Substitutions in a minibinder against an MSP domain-containing protein

The target was an MSP domain-containing protein from a Desulfobacteraceae bacterium, possibly a single domain of it.

Target sequence: MNPKVARLIGQAGDTIETDITITPPAINKFDITSVEAKDGAHIRFKMGEKVKSDPQRFILHISNLKPDPGRYFDKITLTTTSTLSPEISIRVFGIIREK

Starting binder sequence: QEEDREYELESKMGETDEEFLRFLEERIERYEREARRAPSEDLLDFLMFLRIIREAVRQIIEEEERQ

Computed backbone of the complex, before any changes:
């Protein structure tokens, strides 16, 4: 349900984006205080507005920035206010193909 | 270590899809053997990542063959 891996697959020049949903458990609600990439060279990422549902969810939007064909990987680390889950890691890979 | 595994993966990302797939399959087998001898959270997490990449590459190759 909440993938720990972000996939950015598509053709060079196209808009290539994916979303990752983070759902805190009801008994351990938390906020996210920072979002950082290990490399950051080929991705842009942004936390979306909170979705008011039961339970609360966070959506991380991730976009490809690699302009040419090739493959890459990265890792995004979310720092949280949870003592049980102080960090959440999301691995990223991109496969950018020729048109 | 995890950094060494990530470096190794990065060094192979310039190969063709078929060559990259063969690399992924060989490394998954290798890391599965390592995990049976000495499991760790980092190794198991990296294995899961490689398996997901492998499946994505397989689908890309299959789609290209169907066209």
């Amino acid at each position: 349900m909440n993938p720990k891996v972000a996939r950015l697959i598509g053709q060079a020049g196209d808009t290539i984006e994916t979303d990752i949903t983070i759902t805190p458990p009801a008994i351990n609600k938390f906020d996210i205080t920072s979002v950082e990439a290990k490399d950051g060279a080929h991705i842009r990422f942004k936390m979306g507005e909170k979705v008011k549902s039961d339970p609360q969810r966070f959506i991380l939007h991730i976009s490809n920035l690699k302009p040419d064909p090739g493959r890459y990987f990265d890792k995004i680390t979310l720092t949280t206010t949870s003592t049980l889950s102080p960090e959440i890691s999301i691995r990223v890979f991109g496969i950018i193909r020729e048109k | 270590q995890e950094e060494d595994r990530e470096y190794e993966l990065e060094s192979k990302m310039g190969e063709t899809d078929e060559e990259f797939l063969r690399f992924l399959e060989e490394r998954i087998e290798r890391y599965e053997r390592e995990a049976r001898r000495a499991p760790s959270e980092d190794l198991l997490d990296f294995l899961m990542f490689l398996r997901i990449i492998r499946e994505a590459v397989r689908q890309i190759i299959e789609e290209e063959e169907r066209q």

All structures and changes in binding described here were predicted by computer, and none was measured experimentally.

Mutant 1. E2Q was predicted to improve binding over the starting design. In the binder's first helix, Glu2 had formed salt bridges with target Lys75 and Arg91, whereas neutral Gln2 only grazed Arg91. Binder Glu6 also lost its salt bridge to target Lys38, and binder Glu10 left target Phe73. These losses did not explain the gain. The mutant became the reference.

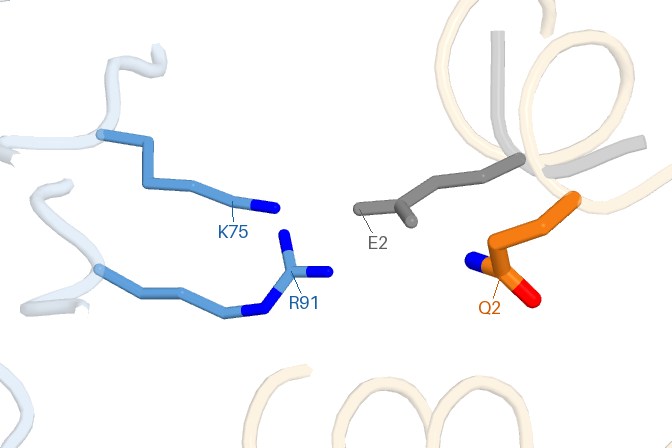
E2Q near target Lys75 and Arg91, with the old side chain in gray, the new one in orange and target residues in blue. Each close-up shows one of several predicted models, with close polar atoms joined by dashes; the description keeps to bonds found in a majority of the models.

Mutant 2. With F49M, the modelled interaction got much weaker. Phe49, in the binder's third helix, had lain against target Val5, Phe73, Arg91, Val92 and Phe93. Methionine reached only Val5 and Arg91, and binder Asp45 lost its salt bridge to Arg91. A slim, flexible chain apparently could not replace a flat ring on this largely hydrophobic surface. The reference stood.

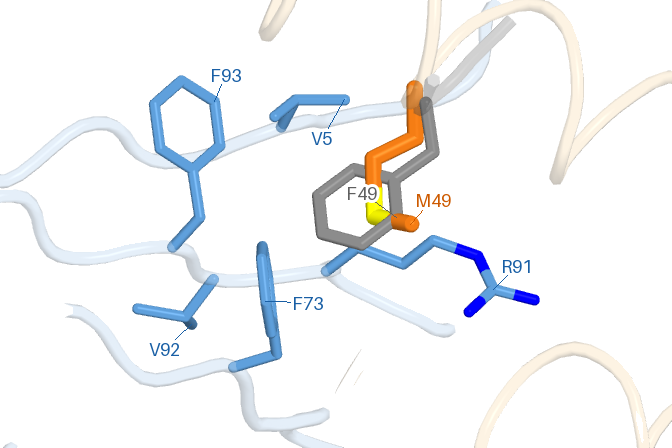
F49M with target Val5, Phe73, Arg91, Val92 and Phe93.

Mutant 3. F20E made the design less likely to bind, by the model, and was dropped. Phe20, in the binder's second helix, had packed on target Arg71 and Phe73; glutamate touched only Arg71. The backbone hydrogen bonds linking binder Lys12 and Glu15 to Arg71 disappeared too. Nonpolar packing seemed more useful here than a charge complementary to the arginine.

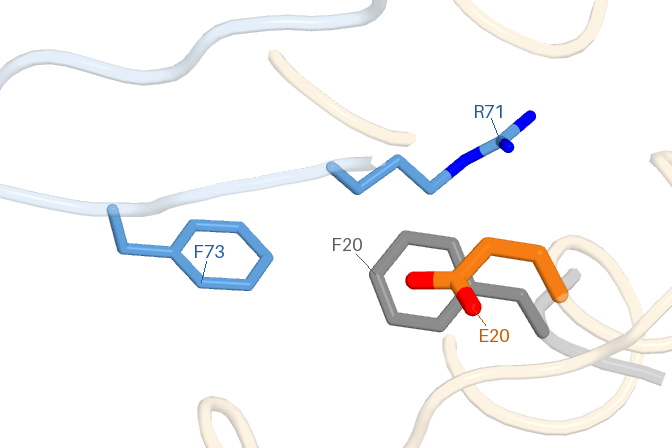
F20E beside target Arg71 and Phe73.

Mutant 4. F20Y was predicted to bind more weakly than the reference and was set aside. Tyrosine stayed on target Arg71 but lost target Phe73, and binder Lys12 gave up its hydrogen bond to Arg71. Since the ring was preserved, the added hydroxyl may have been too polar or too bulky for the spot.

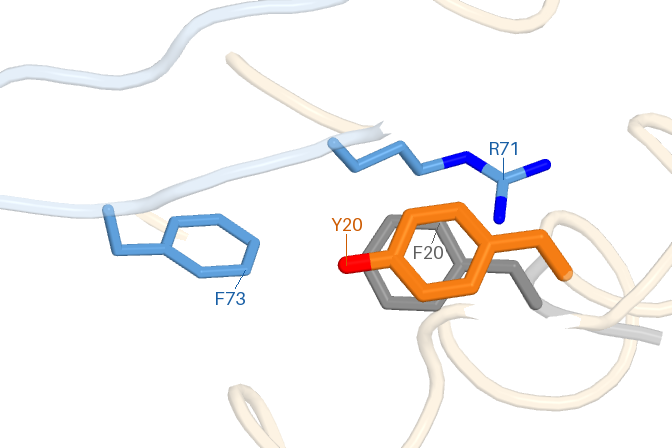
F20Y beside target Arg71 and Phe73.

Mutant 5. F49W was predicted to impair binding severely and was not kept. Tryptophan touched the same target residues as phenylalanine had: Val5, Phe73, Arg91, Val92 and Phe93. The contacts therefore offered no explanation, although the larger ring may have fitted less snugly between the two proteins.

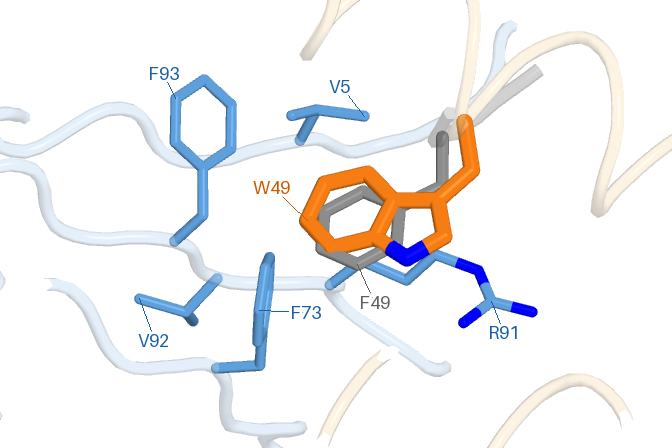
F49W with target Val5, Phe73, Arg91, Val92 and Phe93.

Mutant 6. E64R left predicted binding about the same, and the reference stayed. Glu64, near the end of the binder's third helix, had paired with target Arg97, while arginine made no lasting contact. Tolerance of a charge reversal suggested that this peripheral salt bridge contributed little.

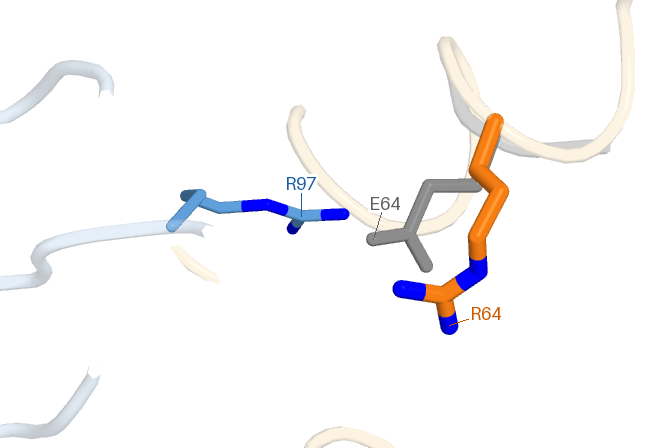
E64R near target Arg97.

Mutant 7. K12I made no appreciable difference to the modelled interaction and was not adopted. Lys12, in the binder's first helix, had a backbone hydrogen bond with target Arg71; isoleucine had no steady contact. Binder Met13 stopped packing on target Arg71 and Phe73. Perhaps in compensation, binder Thr16 gained a backbone hydrogen bond with Arg71, and binder Glu6 regained target Lys38.

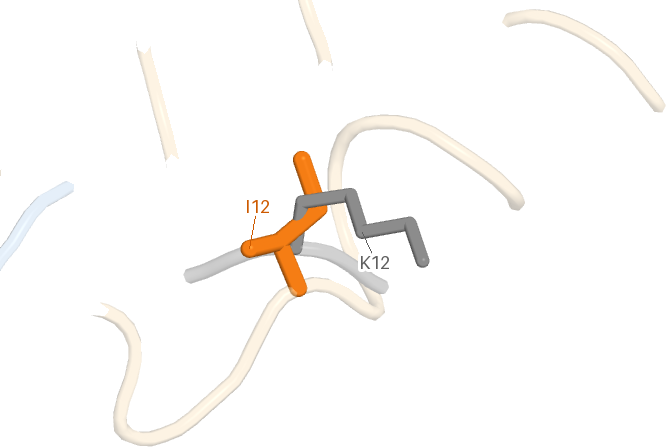
K12I, with no target residue close enough to be drawn.

Mutant 8. With I53M, the modelled interaction got stronger. Ile53, in the binder's third helix, had packed on target Phe73 and Phe93, and methionine kept only Phe93. Binder Phe20 also left Phe73, and binder Lys12 lost its hydrogen bond to target Arg71. However, binder Glu6 and Glu10 settled onto Phe73, and Glu6 paired with target Lys38. The unbranched side chain may have let the first helix seat better. This mutant, E2Q+I53M relative to the start, became the reference.

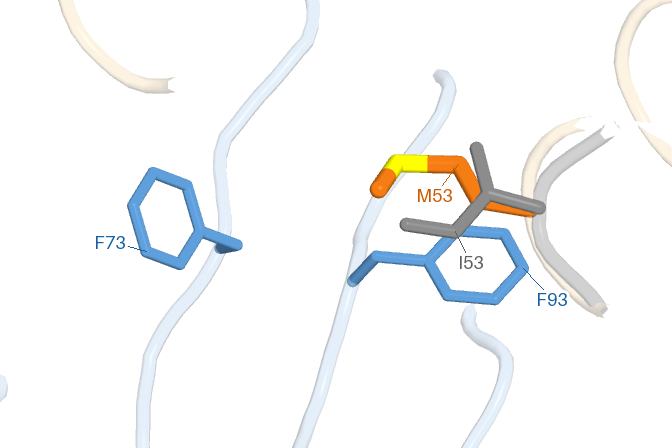
I53M beside target Phe73 and Phe93.

Mutant 9. E6P was predicted to impair binding and was discarded. Binder Glu6 had bridged target Lys38 and Arg91 while packing on Phe73, and proline did none of this. Binder Glu10 and Met13 lost packing, while binder Tyr7, Glu8 and Gly14 picked up target Arg91, Lys38 and Arg71, respectively. Proline removed the charge and tends to disrupt helices, so the first helix had probably shifted to a poorer position.

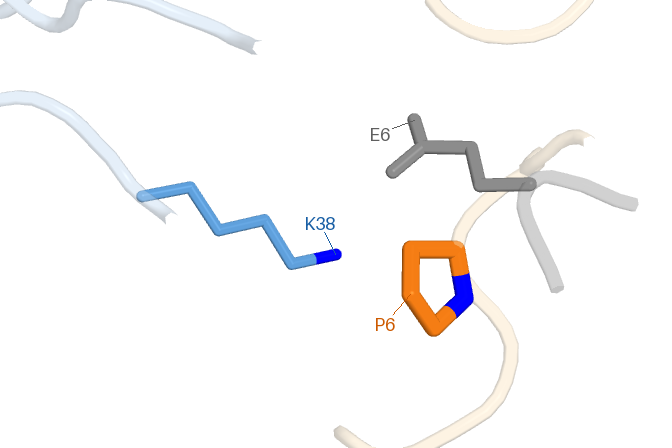
E6P near target Lys38, with the old binder laid onto the new pose.

Mutant 10. D45S was about as likely to bind as the reference, by the model, and was not carried forward. Asp45, in the binder's third helix, had formed a salt bridge with target Arg91, which serine scarcely reached. The pairing appeared dispensable, possibly because binder Glu6 also engaged that arginine.

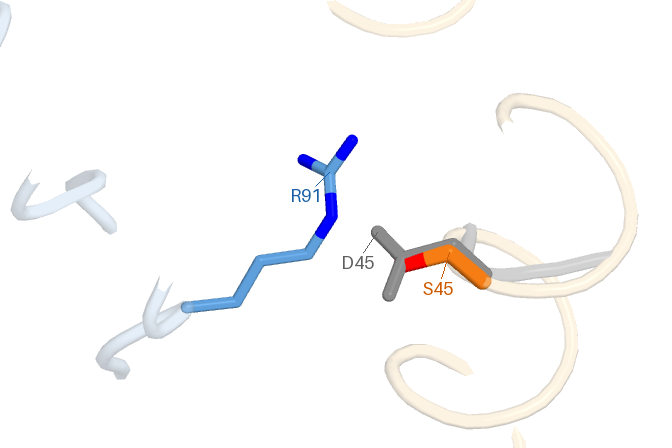
D45S near target Arg91.

Mutant 11. E6D weakened the modelled interaction, so Glu6 was retained. Aspartate kept the salt bridge to target Arg91 but reached neither Lys38 nor Phe73. Binder Glu10 also left Phe73, and binder Asp45 left Arg91. With the charge unchanged, the result suggested that glutamate's extra length mattered, as might its greater preference for helices.

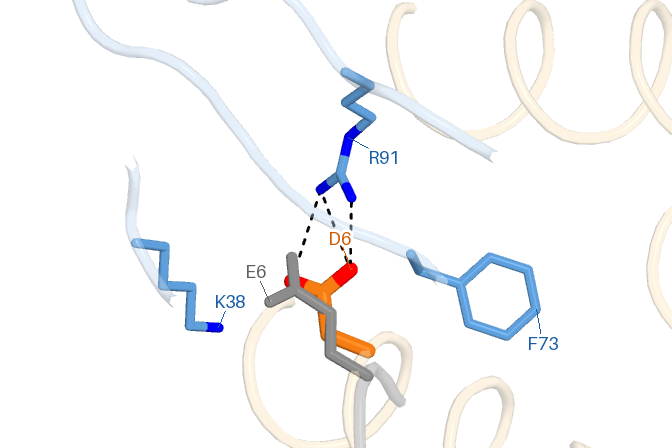
E6D with target Lys38, Phe73 and Arg91.

Mutant 12. K12D was predicted to bind more weakly and was rejected. Binder Lys12 had only brushed target Arg71, and aspartate made no steady contact. Binder Glu6 lost target Phe73 and Arg91, Glu10 lost Phe73, and binder Tyr7, Glu8 and Gly14 made the same new contacts as with E6P. Since isoleucine had been tolerated, the likelier cause was aspartate unsettling an already acidic helix, rather than the loss of lysine.

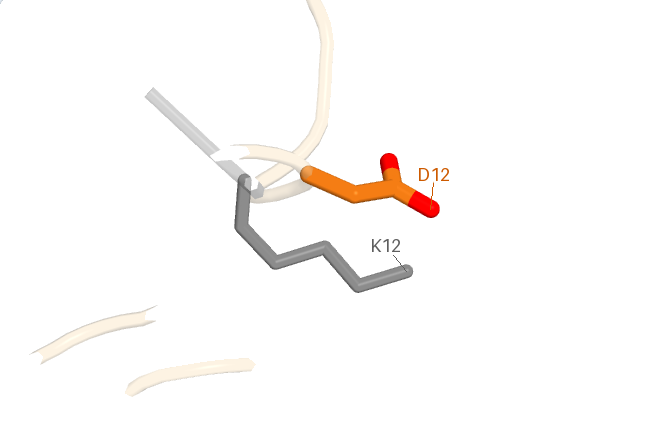
K12D, with no target residue close enough to be drawn.

Mutant 13. L9M lowered the modelled likelihood of binding, leaving the reference unchanged. Both leucine and methionine packed on target Phe73 from the binder's first helix. Binder Phe20 and Met53 gained contact with that ring, but Glu6 and Glu10 lost it, and binder Asp45 parted from target Arg91. Leucine's shape may have positioned the helix better.

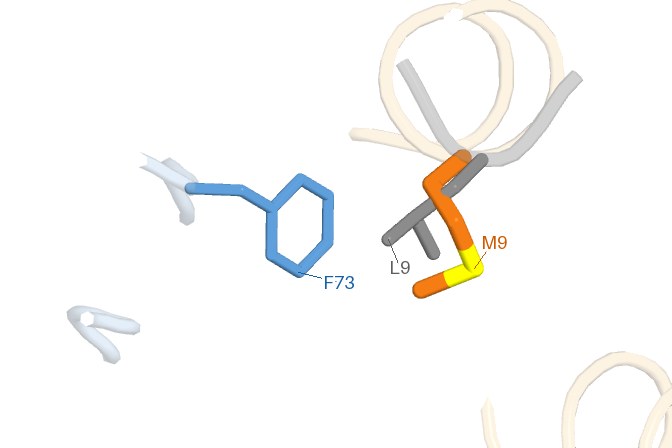
L9M against target Phe73.

Mutant 14. F49R was predicted to impair binding drastically and was abandoned. Binder Phe49 had covered the patch around target Val5, Phe73 and Phe93; with arginine, the model could not place the binder reliably. A positive charge was presumably ill suited to a hydrophobic site bordered by target Arg91.

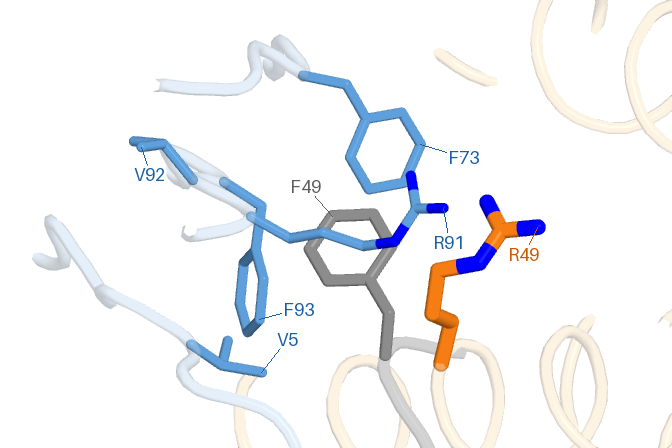
F49R with target Val5, Phe73, Arg91, Val92 and Phe93.

Mutant 15. With E15D, the modelled interaction was essentially unchanged, and the reference was kept. Both residues, in the loop between the binder's first two helices, made a backbone hydrogen bond with target Arg71. That bond apparently did not depend on side-chain length. A new contact between binder Met48 and target Pro3 brought no evident benefit.

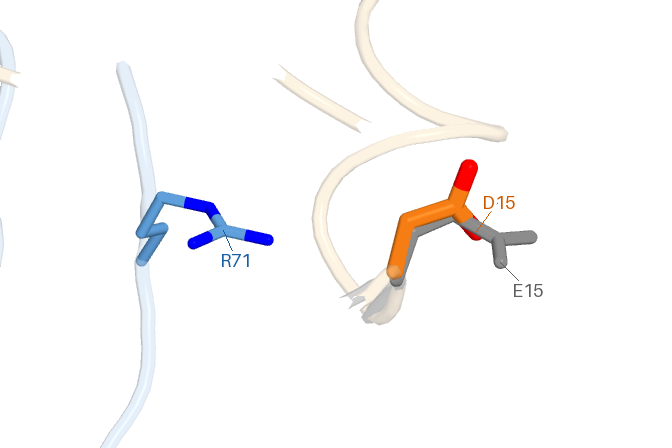
E15D beside target Arg71.

Mutant 16. F20D made the modelled interaction weaker and was not retained. Aspartate replaced the ring's packing on target Arg71 with a salt bridge. Binder Met13 meanwhile lost its backbone hydrogen bond to Arg71 and its packing on target Tyr72, and binder Glu6 left target Phe73. As with glutamate and tyrosine, a more polar residue seemed to support the neighboring contacts less well than phenylalanine.

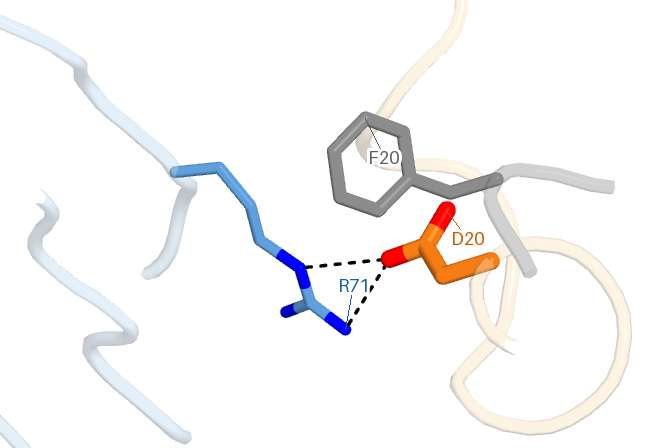
F20D beside target Arg71.

Mutant 17. L9R was far less likely to bind, by the model, and was dropped. Binder Leu9 had rested on target Phe73, but arginine found no stable partner. Binder Glu6 and Glu10 also left Phe73, and Met13 lost its hydrogen bond to target Arg71. New salt bridges from binder Asp4, Glu6 and Glu10 to target Lys38, Lys75 and Lys66, respectively, evidently could not make up for the lost packing.

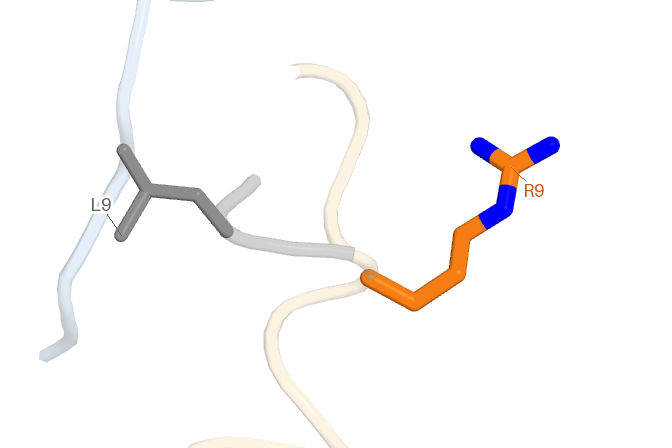
L9R, with the old binder laid onto the new pose and no target residue close enough to be drawn.

Mutant 18. L9V was predicted to bind much more weakly and was not kept. Valine still touched target Phe73; binder Glu6 gained a salt bridge to target Lys75, and binder Asp45 lost the one to Arg91. These modest changes did not account for so large a drop. Valine is shorter than leucine and less suited to helices, and either property may have contributed.

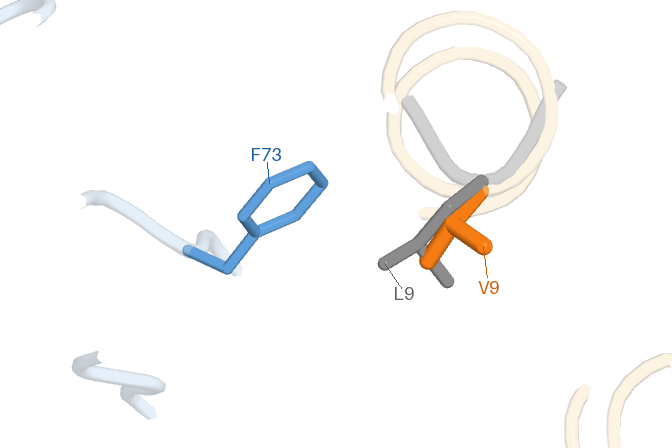
L9V against target Phe73.

The best design was mutant 8, carrying E2Q+I53M, which was predicted to bind far more tightly than the start and had a confidently modelled interface.

Final binder sequence: QQEDREYELESKMGETDEEFLRFLEERIERYEREARRAPSEDLLDFLMFLRIMREAVRQIIEEEERQ

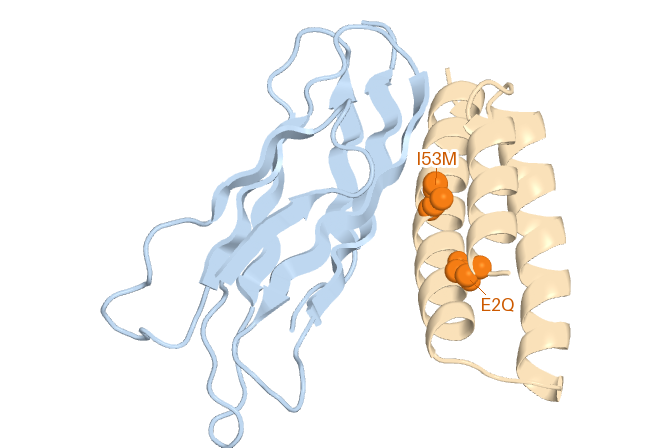
The final complex, with the target in pale blue, the binder in pale orange and the side chains that differ from the start as orange spheres.

Overall, the predictions favored well-fitted hydrophobic side chains on the target strands bearing Val5, Phe73 and Phe93. The binder did best with phenylalanine at 49, leucine at 9 and phenylalanine at 20, the last against target Arg71; even conservative replacements fared worse. Methionine was preferred to isoleucine at 53, on target Phe93. Binder Met13, Ile52, Ala56 and Ile60 extended the packing but were not varied.

Among the binder's polar positions, the model favored glutamate at 6, long enough to span target Lys38 and Arg91, and glutamine over glutamate at 2. The salt bridges from Asp45 and Glu64 appeared individually expendable. The predictions argued against charged residues at 9, 20 or 49, proline at 6, aspartate at 6 or 12, and trading close packing for extra salt bridges.